# Mutations in a minibinder against a Conexibacter XRE family regulator

The target is an XRE family transcriptional regulator from Conexibacter, possibly a single domain of the protein.

Target sequence: MPDATPFLRALGRALRERREELGLTQEAVSLRTGVPQRRIWELEAGIGNPTARTLLRLVSGLDMPCSELFTRAERIAALPGAATADGD

Starting minibinder sequence: SEDEFLSALAANPRHVNLFAASIIRHAREAMESGKGGKISKKAYKRIVRMARKAQKNADDPEKAKKDLKELFKFLDEQ

Predicted starting complex, target first:
Amino acid sequence: MPDATPFLRALGRALRERREELGLTQEAVSLRTGVPQRRIWELEAGIGNPTARTLLRLVSGLDMPCSELFTRAERIAALPGAATADGD
Amino acid sequence: SEDEFLSALAANPRHVNLFAASIIRHAREAMESGKGGKISKKAYKRIVRMARKAQKNADDPEKAKKDLKELFKFLDEQ
């Protein structure tokens, strides 16, 4: 049975998309935002539940309004075939 | 600010529903396998209750925002 990508995983992919659009490494984002690089890696991989504070720091450092993060995540979560649990 | 983040999430009922469902899934995985941090069965049940309350109120942005704020506060404590 196909499922939408879990929304938290989609949020992580949305963060990765924006980071890559800006040409930034996870380390560069870490330096800009104060978010530890390991935490950025975890969120982009959809591991663990985020805090609001961490998400806010990341969207600010990625020059992206919160509404755009959620819009990107909704698009990604709606993709068919993302129902596999790989990496979850 | 946290208030702006919560307001943006709460503004769209579809986003509230999807976010809450994903929190429940991740909490279940944490309870069952320890992936993403171990949580107790009691904490899991409370997370489910709080997330479902937000879903029930998804069409009322002010209520959903309050519910999401409480959910995030609890998640931070785990």
């Amino acid at each position: 049975m196909p499922d939408a990508t879990p929304f938290l995983r989609a949020l992580g992919r949305a963060l990765r998309e924006r980071r890559e659009e800006l040409g930034l490494t996870q380390e560069a984002v870490s330096l800009r935002t104060g978010v530890p690089q390991r935490r950025i890696w975890e969120l982009e991989a959809g591991i663990g539940n985020p805090t609001a504070r961490t998400l806010l720091r990341l969207v600010s450092g990625l020059d992206m309004p919160c509404s755009e993060l959620f819009t990107r995540a909704e698009r990604i979560a709606a993709l068919p075939g993302a129902a596999t649990a790989d990496g979850d | 600010s946290e208030d702006e983040f919560l307001s943006a999430l709460a503004a769209n009922p579809r986003h509230v529903n999807l976010f809450a469902a994903s929190i429940i899934r991740h909490a279940r995985e944490a309870m069952e396998s320890g992936k993403g941090g171990k949580i107790s069965k009691k904490a899991y049940k409370r997370i489910v209750r709080m997330a479902r309350k937000a879903q029930k109120n998804a069409d009322d942005p002010e209520k959903a925002k309050k519910d999401l704020k409480e959910l995030f506060k609890f998640l931070d404590e785990q």

All structures and reported effects come from a computer model's assessment of the interface, not from measurement.

## 1. L9E+H15E

The L9E+H15E mutant ranks far worse than the starting design, which remains the incumbent. Binder L9 in helix 1 lies against target F70, while binder H15 in helix 2 contacts target F7 and F70 and hydrogen-bonds to E74. The mutant has no reliable predicted placement. Carboxylates probably suit neither the aromatic surface nor the acidic E74, but the two mutations' effects cannot be separated.

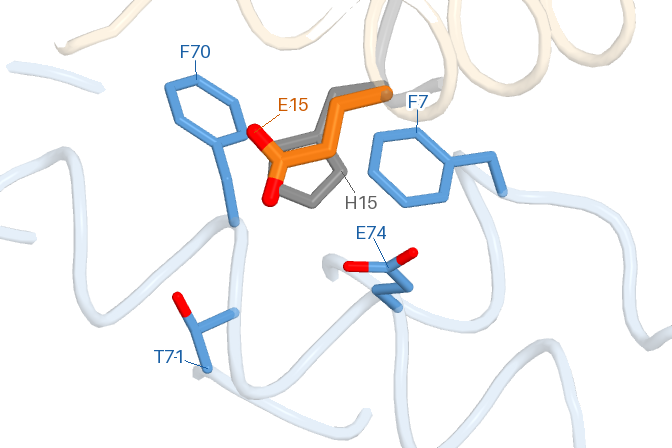
H15E is overlaid on the earlier pose near target F7, F70, T71 and E74, with the old side chain gray, the new one orange and target residues blue. Dashes in these pictures mark polar contacts in a single prediction; some don't hold up in repeat predictions, and the text doesn't count them.

## 2. S22W+H26T

Predicted binding is reduced by S22W+H26T, and the incumbent stands. In binder helix 2, S22 fits against target F7 and L8 and hydrogen-bonds to their backbone. Binder H26 touches target L8 and bonds to N49 and the G48 backbone. The model cannot place the mutant with confidence. Tryptophan may be too bulky for the serine's site, and threonine may be too short to replace histidine.

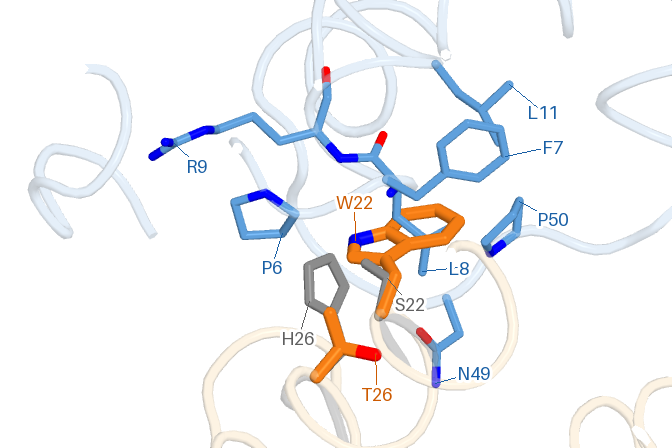
S22W+H26T is overlaid on the earlier pose near target F7, L8, N49 and P50.

## 3. F19S

F19S ranks worse and is discarded. Binder F19, in helix 2, rests on the hydrophobic target residues F7, L8 and L11, and with serine there the binding mode becomes uncertain. A small polar side chain presumably leaves uncovered the greasy patch that the ring buries.

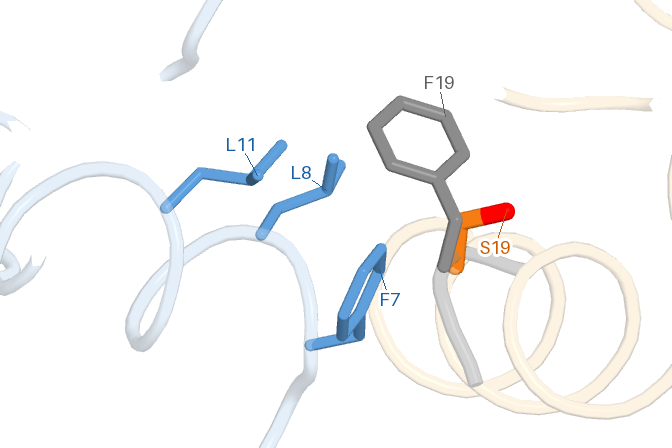
F19S is shown with target F7, L8 and L11.

## 4. R14S+L18M

With R14S+L18M, predicted binding is essentially unchanged, so neither helix 2 mutation is kept. Binder R14 forms a salt bridge with target E74, which serine only grazes. Methionine takes over the contact of binder L18 with target F7, and binder H26 gains a hydrogen bond to the target G46 backbone. Unless these changes offset one another, the salt bridge is dispensable and position 18 accepts another flexible hydrophobic residue.

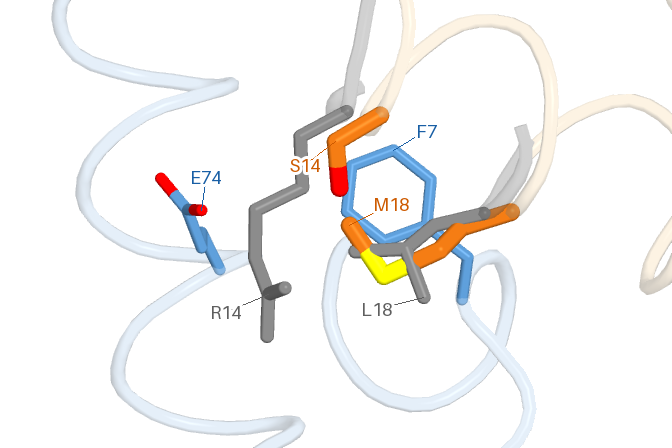
R14S+L18M is shown with target F7 and E74.

## 5. H26N

H26N ranks far better and becomes the incumbent. Histidine at this helix 2 position contacts target L8 and hydrogen-bonds to N49 and the G48 backbone. Asparagine instead sits against target G48 and bonds to the backbone of both G46 and G48. Binder I23 also gains a backbone hydrogen bond to target N49, while binder A8 loses contact with target C66.

Glycines leave a loop's backbone accessible, and a compact amide seems to match this one well. The G46 bond alone is unlikely to explain the gain, since histidine also makes it in mutant 4 with no net benefit.

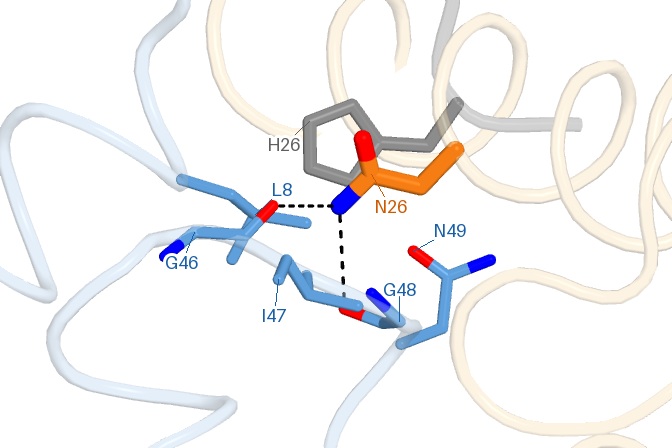
H26N is shown with target L8 and G46 through N49.

## 6. L9A+L75S

The L9A+L75S mutant ranks worse than the H26N incumbent and is dropped. Alanine still touches target F70, as binder L9 does, but serine in helix 4 loses the steady contact of binder L75 with target N49. Binder F19 gains a contact with target F70, and binder I23 leaves target L8. Both mutations remove nonpolar bulk, so looser packing is a plausible cause, although either could be responsible.

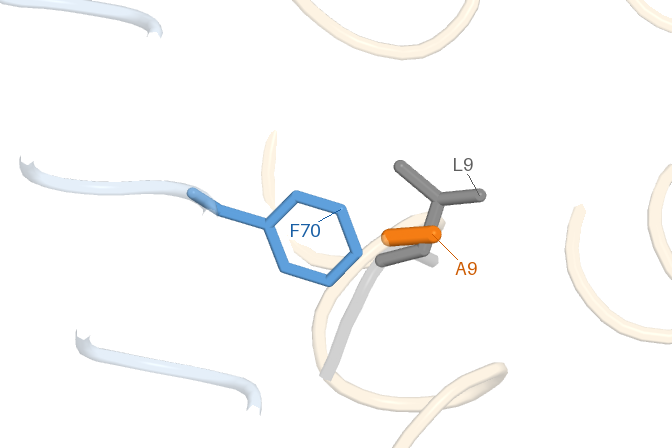
L9A is shown with target F70.

## 7. L9V+I23H

L9V+I23H reduces predicted binding and is not retained. Valine preserves the contact of binder position 9 with target F70. In helix 2, histidine keeps the contacts of binder I23 with target L8 and N49, including the backbone hydrogen bond, and adds a side-chain bond to N49. Binder E2 now touches target A52, and the binder A27 backbone bonds to target N49. These added contacts do not explain the decline, which may reflect reduced hydrophobic burial at either mutated site.

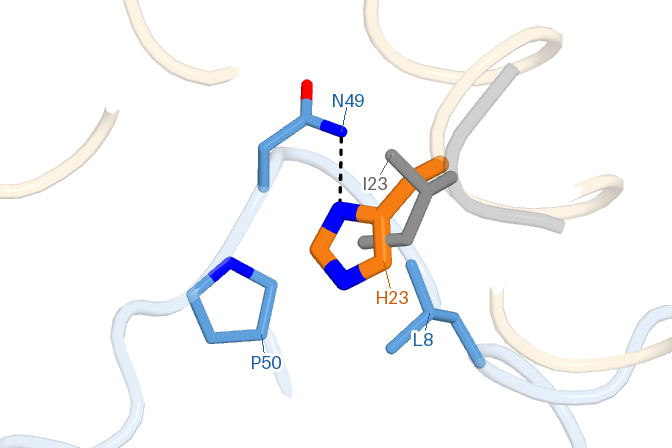
I23H is shown with target L8, N49 and P50.

## 8. I23L+A27N

For I23L+A27N the ranking is worse, and the incumbent is unchanged. Binder A27 in helix 2 only brushes target N49, whereas asparagine hydrogen-bonds to it. Leucine at binder position 23 keeps target L8 but loses both the packing and the backbone bond to N49. Binder N26 trades its G48 contact and hydrogen bond for a contact with target L8, while binder A8 and F19 pick up target C66 and P50, respectively. The disturbed fit at the glycine loop probably outweighs these additions.

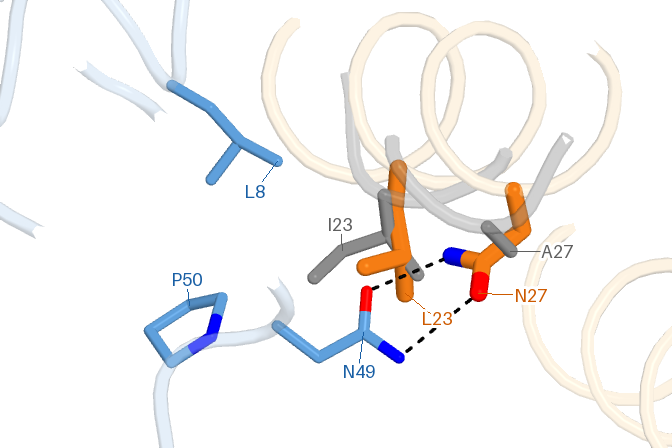
I23L+A27N is shown with target L8, N49 and P50.

## 9. N26S

Predicted binding falls sharply with N26S, so asparagine stays. Serine hydrogen-bonds to target N49 in place of the G46 and G48 backbone. Binder I23 loses its backbone bond to N49, and binder A8 regains target C66. Polarity alone appears insufficient at position 26, where the short hydroxyl side chain does not reproduce the reach and geometry of the amide.

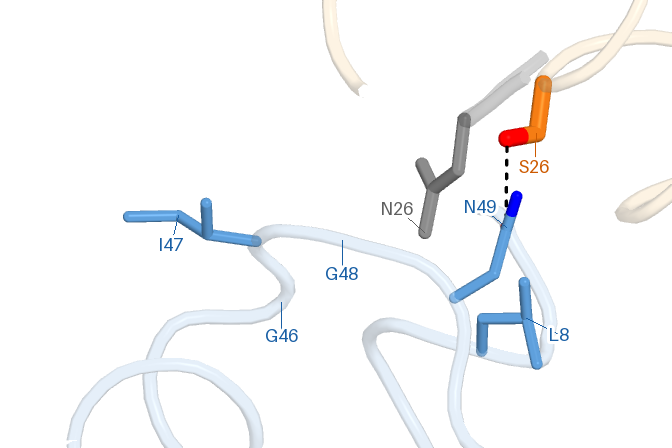
N26S is shown with target L8 and G46 through N49.

## 10. F72Y

F72Y ranks worse than the incumbent and is set aside. Both rings lie against target T51 and A52 from binder helix 4, and the tyrosine hydroxyl gains no hydrogen bond to the target. Elsewhere, binder I23 loses contact with target L8. The local contacts offer no clear explanation, though an unpaired hydroxyl may be costly to bury or may shift the binder.

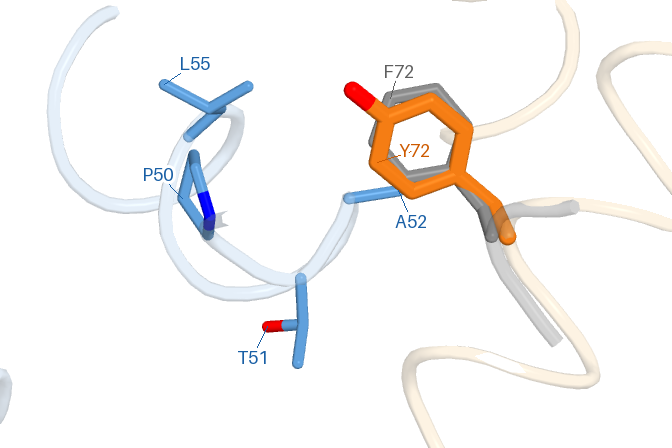
F72Y is shown with target P50, T51, A52 and L55.

## 11. D76E

D76E improves predicted binding and joins H26N in the incumbent. Binder D76, near the end of helix 4, contacts target T51. Glutamate keeps that contact and adds a salt bridge with target R53. Its extra methylene probably brings the carboxylate within reach of the arginine without changing the binder's charge.

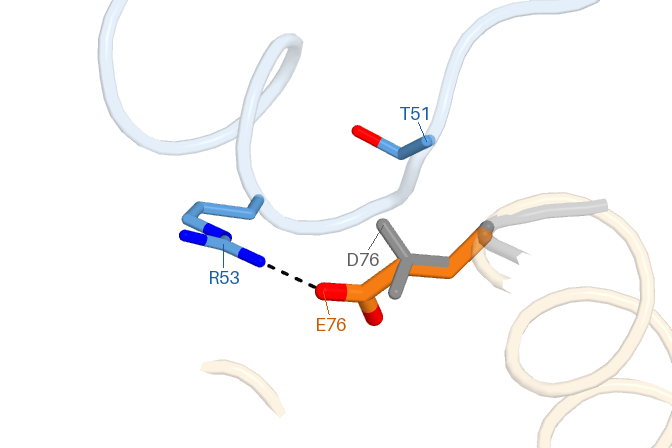
D76E is shown with target T51 and R53.

## 12. N26L

The N26L mutant ranks far worse and is not carried forward. Leucine is similar to asparagine in size, but its side chain cannot hydrogen-bond, and it lies on target L8 instead of engaging G46 and G48. Binder I23 gives up its packing and backbone bond with target N49 and contacts P50. Binder L75 exchanges its packing on target N49 for a backbone bond. A nonpolar contact appears to be a poor substitute for the amide's fit to the loop.

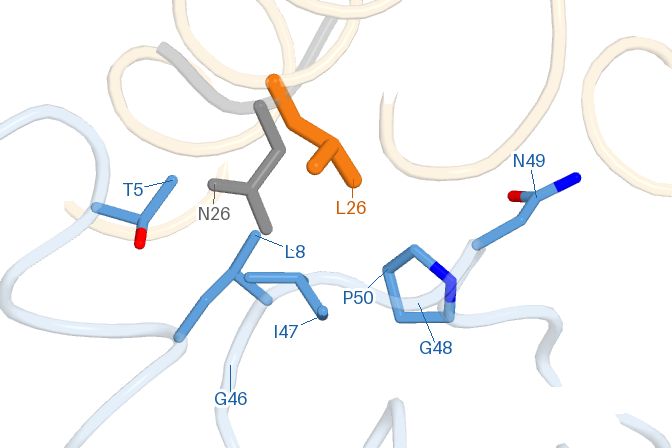
N26L is shown with target L8 and G46 through P50.

## 13. N12S

N12S leaves predicted binding about the same, and the incumbent keeps N12. This residue lies in the loop between binder helices 1 and 2 and makes only a glancing contact with target E74. Serine has no consistent target contact, suggesting that little is at stake in this exchange of small polar residues.

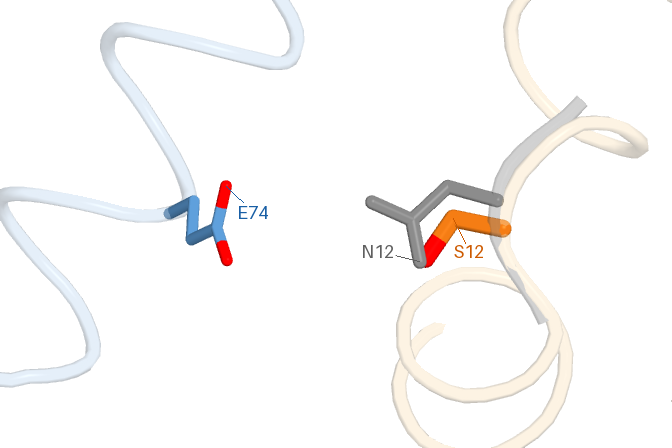
N12S is shown with target E74.

## 14. F5M+H15R

F5M+H15R ranks better, and both mutations enter the incumbent. In binder helix 1, methionine occupies the same target site as F5, formed by A52, L55, L56, C66 and F70. Arginine at binder position 15 keeps target F70 and E74, gives up F7, and replaces the histidine's hydrogen bond to E74 with a salt bridge. Binder R14 loses its own bridge to E74, while binder A8 gains target S67 and binder F72 gains target L55.

A flexible methionine may settle more easily into the hydrophobic site, and arginine complements the acidic E74. Neither mutation is tested alone, so the gain belongs to the pair.

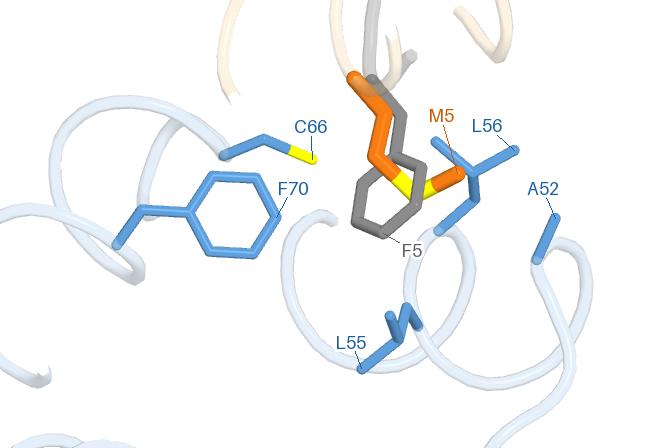
F5M is shown with target A52, L55, L56, C66 and F70.

## 15. L9R+N12D

Predicted binding is greatly reduced in L9R+N12D, which is discarded. The model finds no dependable arrangement for the complex. Arginine puts a charge where binder L9 meets target F70, and aspartate at binder position 12 brings a negative charge near target E74. Either could be unfavorable, and the neutral result for N12S does not establish that an acid is tolerated there.

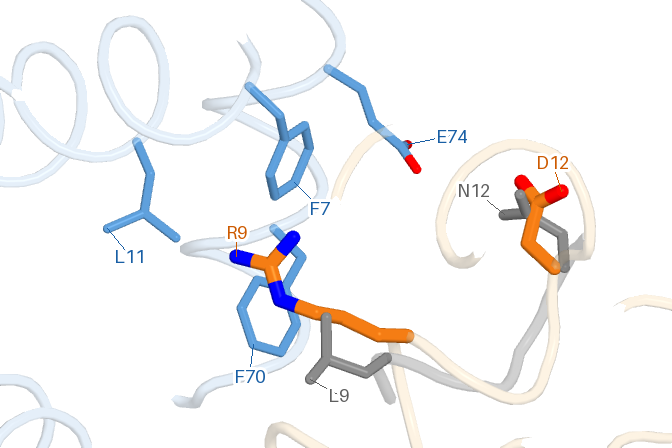
L9R+N12D is overlaid on the earlier pose near target F7, L11, F70 and E74.

## 16. N26V

N26V ranks far worse, leaving the incumbent in place. Like leucine, valine touches target L8 and forfeits the asparagine's contact with G48 and its hydrogen bonds to the G46 and G48 backbone. Together with the histidine and serine results, this suggests that binder position 26 needs both hydrogen-bonding groups and the shape to present them to the loop.

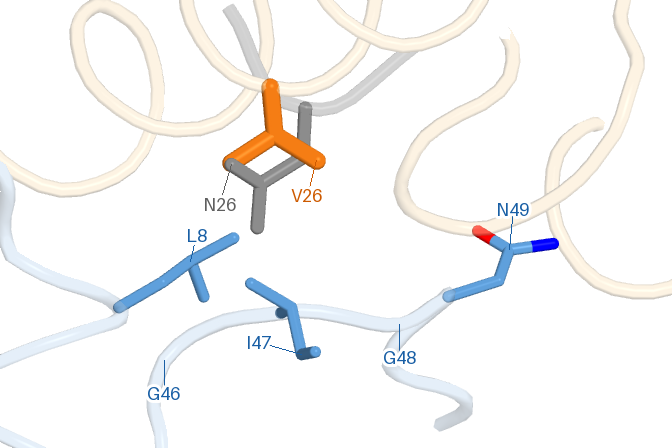
N26V is shown with target L8 and G46 through N49.

## 17. A8H

The A8H mutant ranks about level with the incumbent and is not adopted. Alanine and histidine at this binder helix 1 position both contact target S67 and F70, and binder E2 gains a contact with target A52. The site seems to have room for a larger side chain without rewarding it.

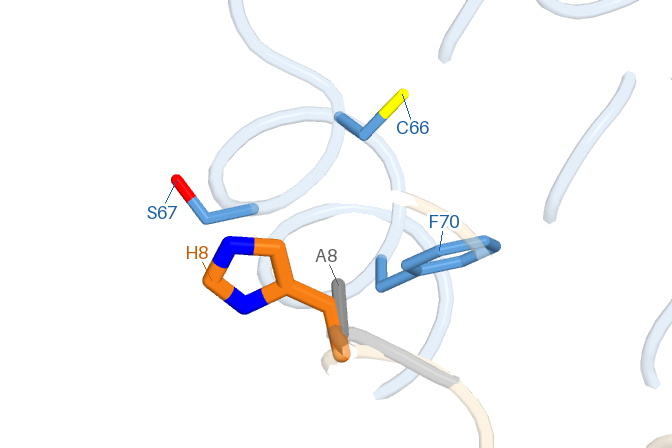
A8H is shown with target C66, S67 and F70.

## Final design and target preferences

The best design carries F5M+H15R+H26N+D76E. It ranks far better than the starting design, and its interface is predicted with confidence.

Final sequence: SEDEMLSALAANPRRVNLFAASIIRNAREAMESGKGGKISKKAYKRIVRMARKAQKNADDPEKAKKDLKELFKFLEEQ

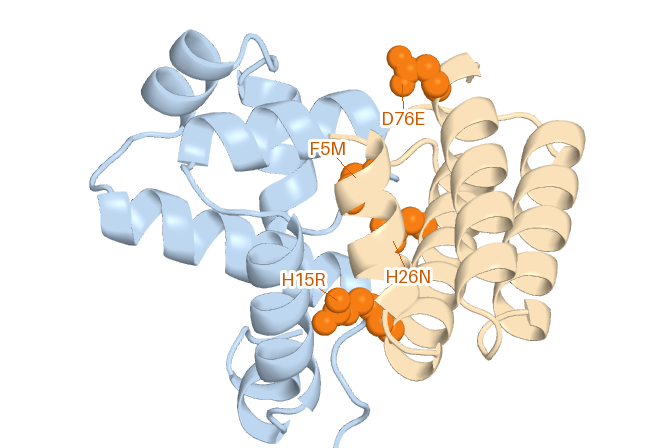
The final complex is shown with the target pale blue, the binder pale orange and the side chains that differ from the start as orange spheres.

The predictions favor a hydrophobic interface bordered by precisely placed polar groups. The clearest preference is for asparagine at binder position 26, facing the backbone of target G46 and G48. Histidine, serine, leucine and valine all rank far below it.

For the nonpolar surface, the predictions favor binder F19 on target F7 and L8, and binder F72 on target T51, A52 and L55. Methionine at binder position 5 suits the site around target L55, L56 and F70, and either leucine or methionine appears acceptable at position 18. Binder L9, S22, I23 and L75 are best retained, although the evidence for each comes only from double mutants.

Among charged residues, the predictions favor arginine at binder position 15 opposite target E74, a result obtained together with F5M. They also favor glutamate at binder position 76 beside target T51, although its salt bridge with R53 is absent from the final model. Binder positions 8, 12 and 14 appear more tolerant.

The changes to avoid, according to these predictions, are new hydroxyls at binder positions 19 and 72 and any mutation that draws binder N26 away from the glycine loop. Charge at binder position 9, acids facing target E74 and bulk at binder position 22 are probably unfavorable as well.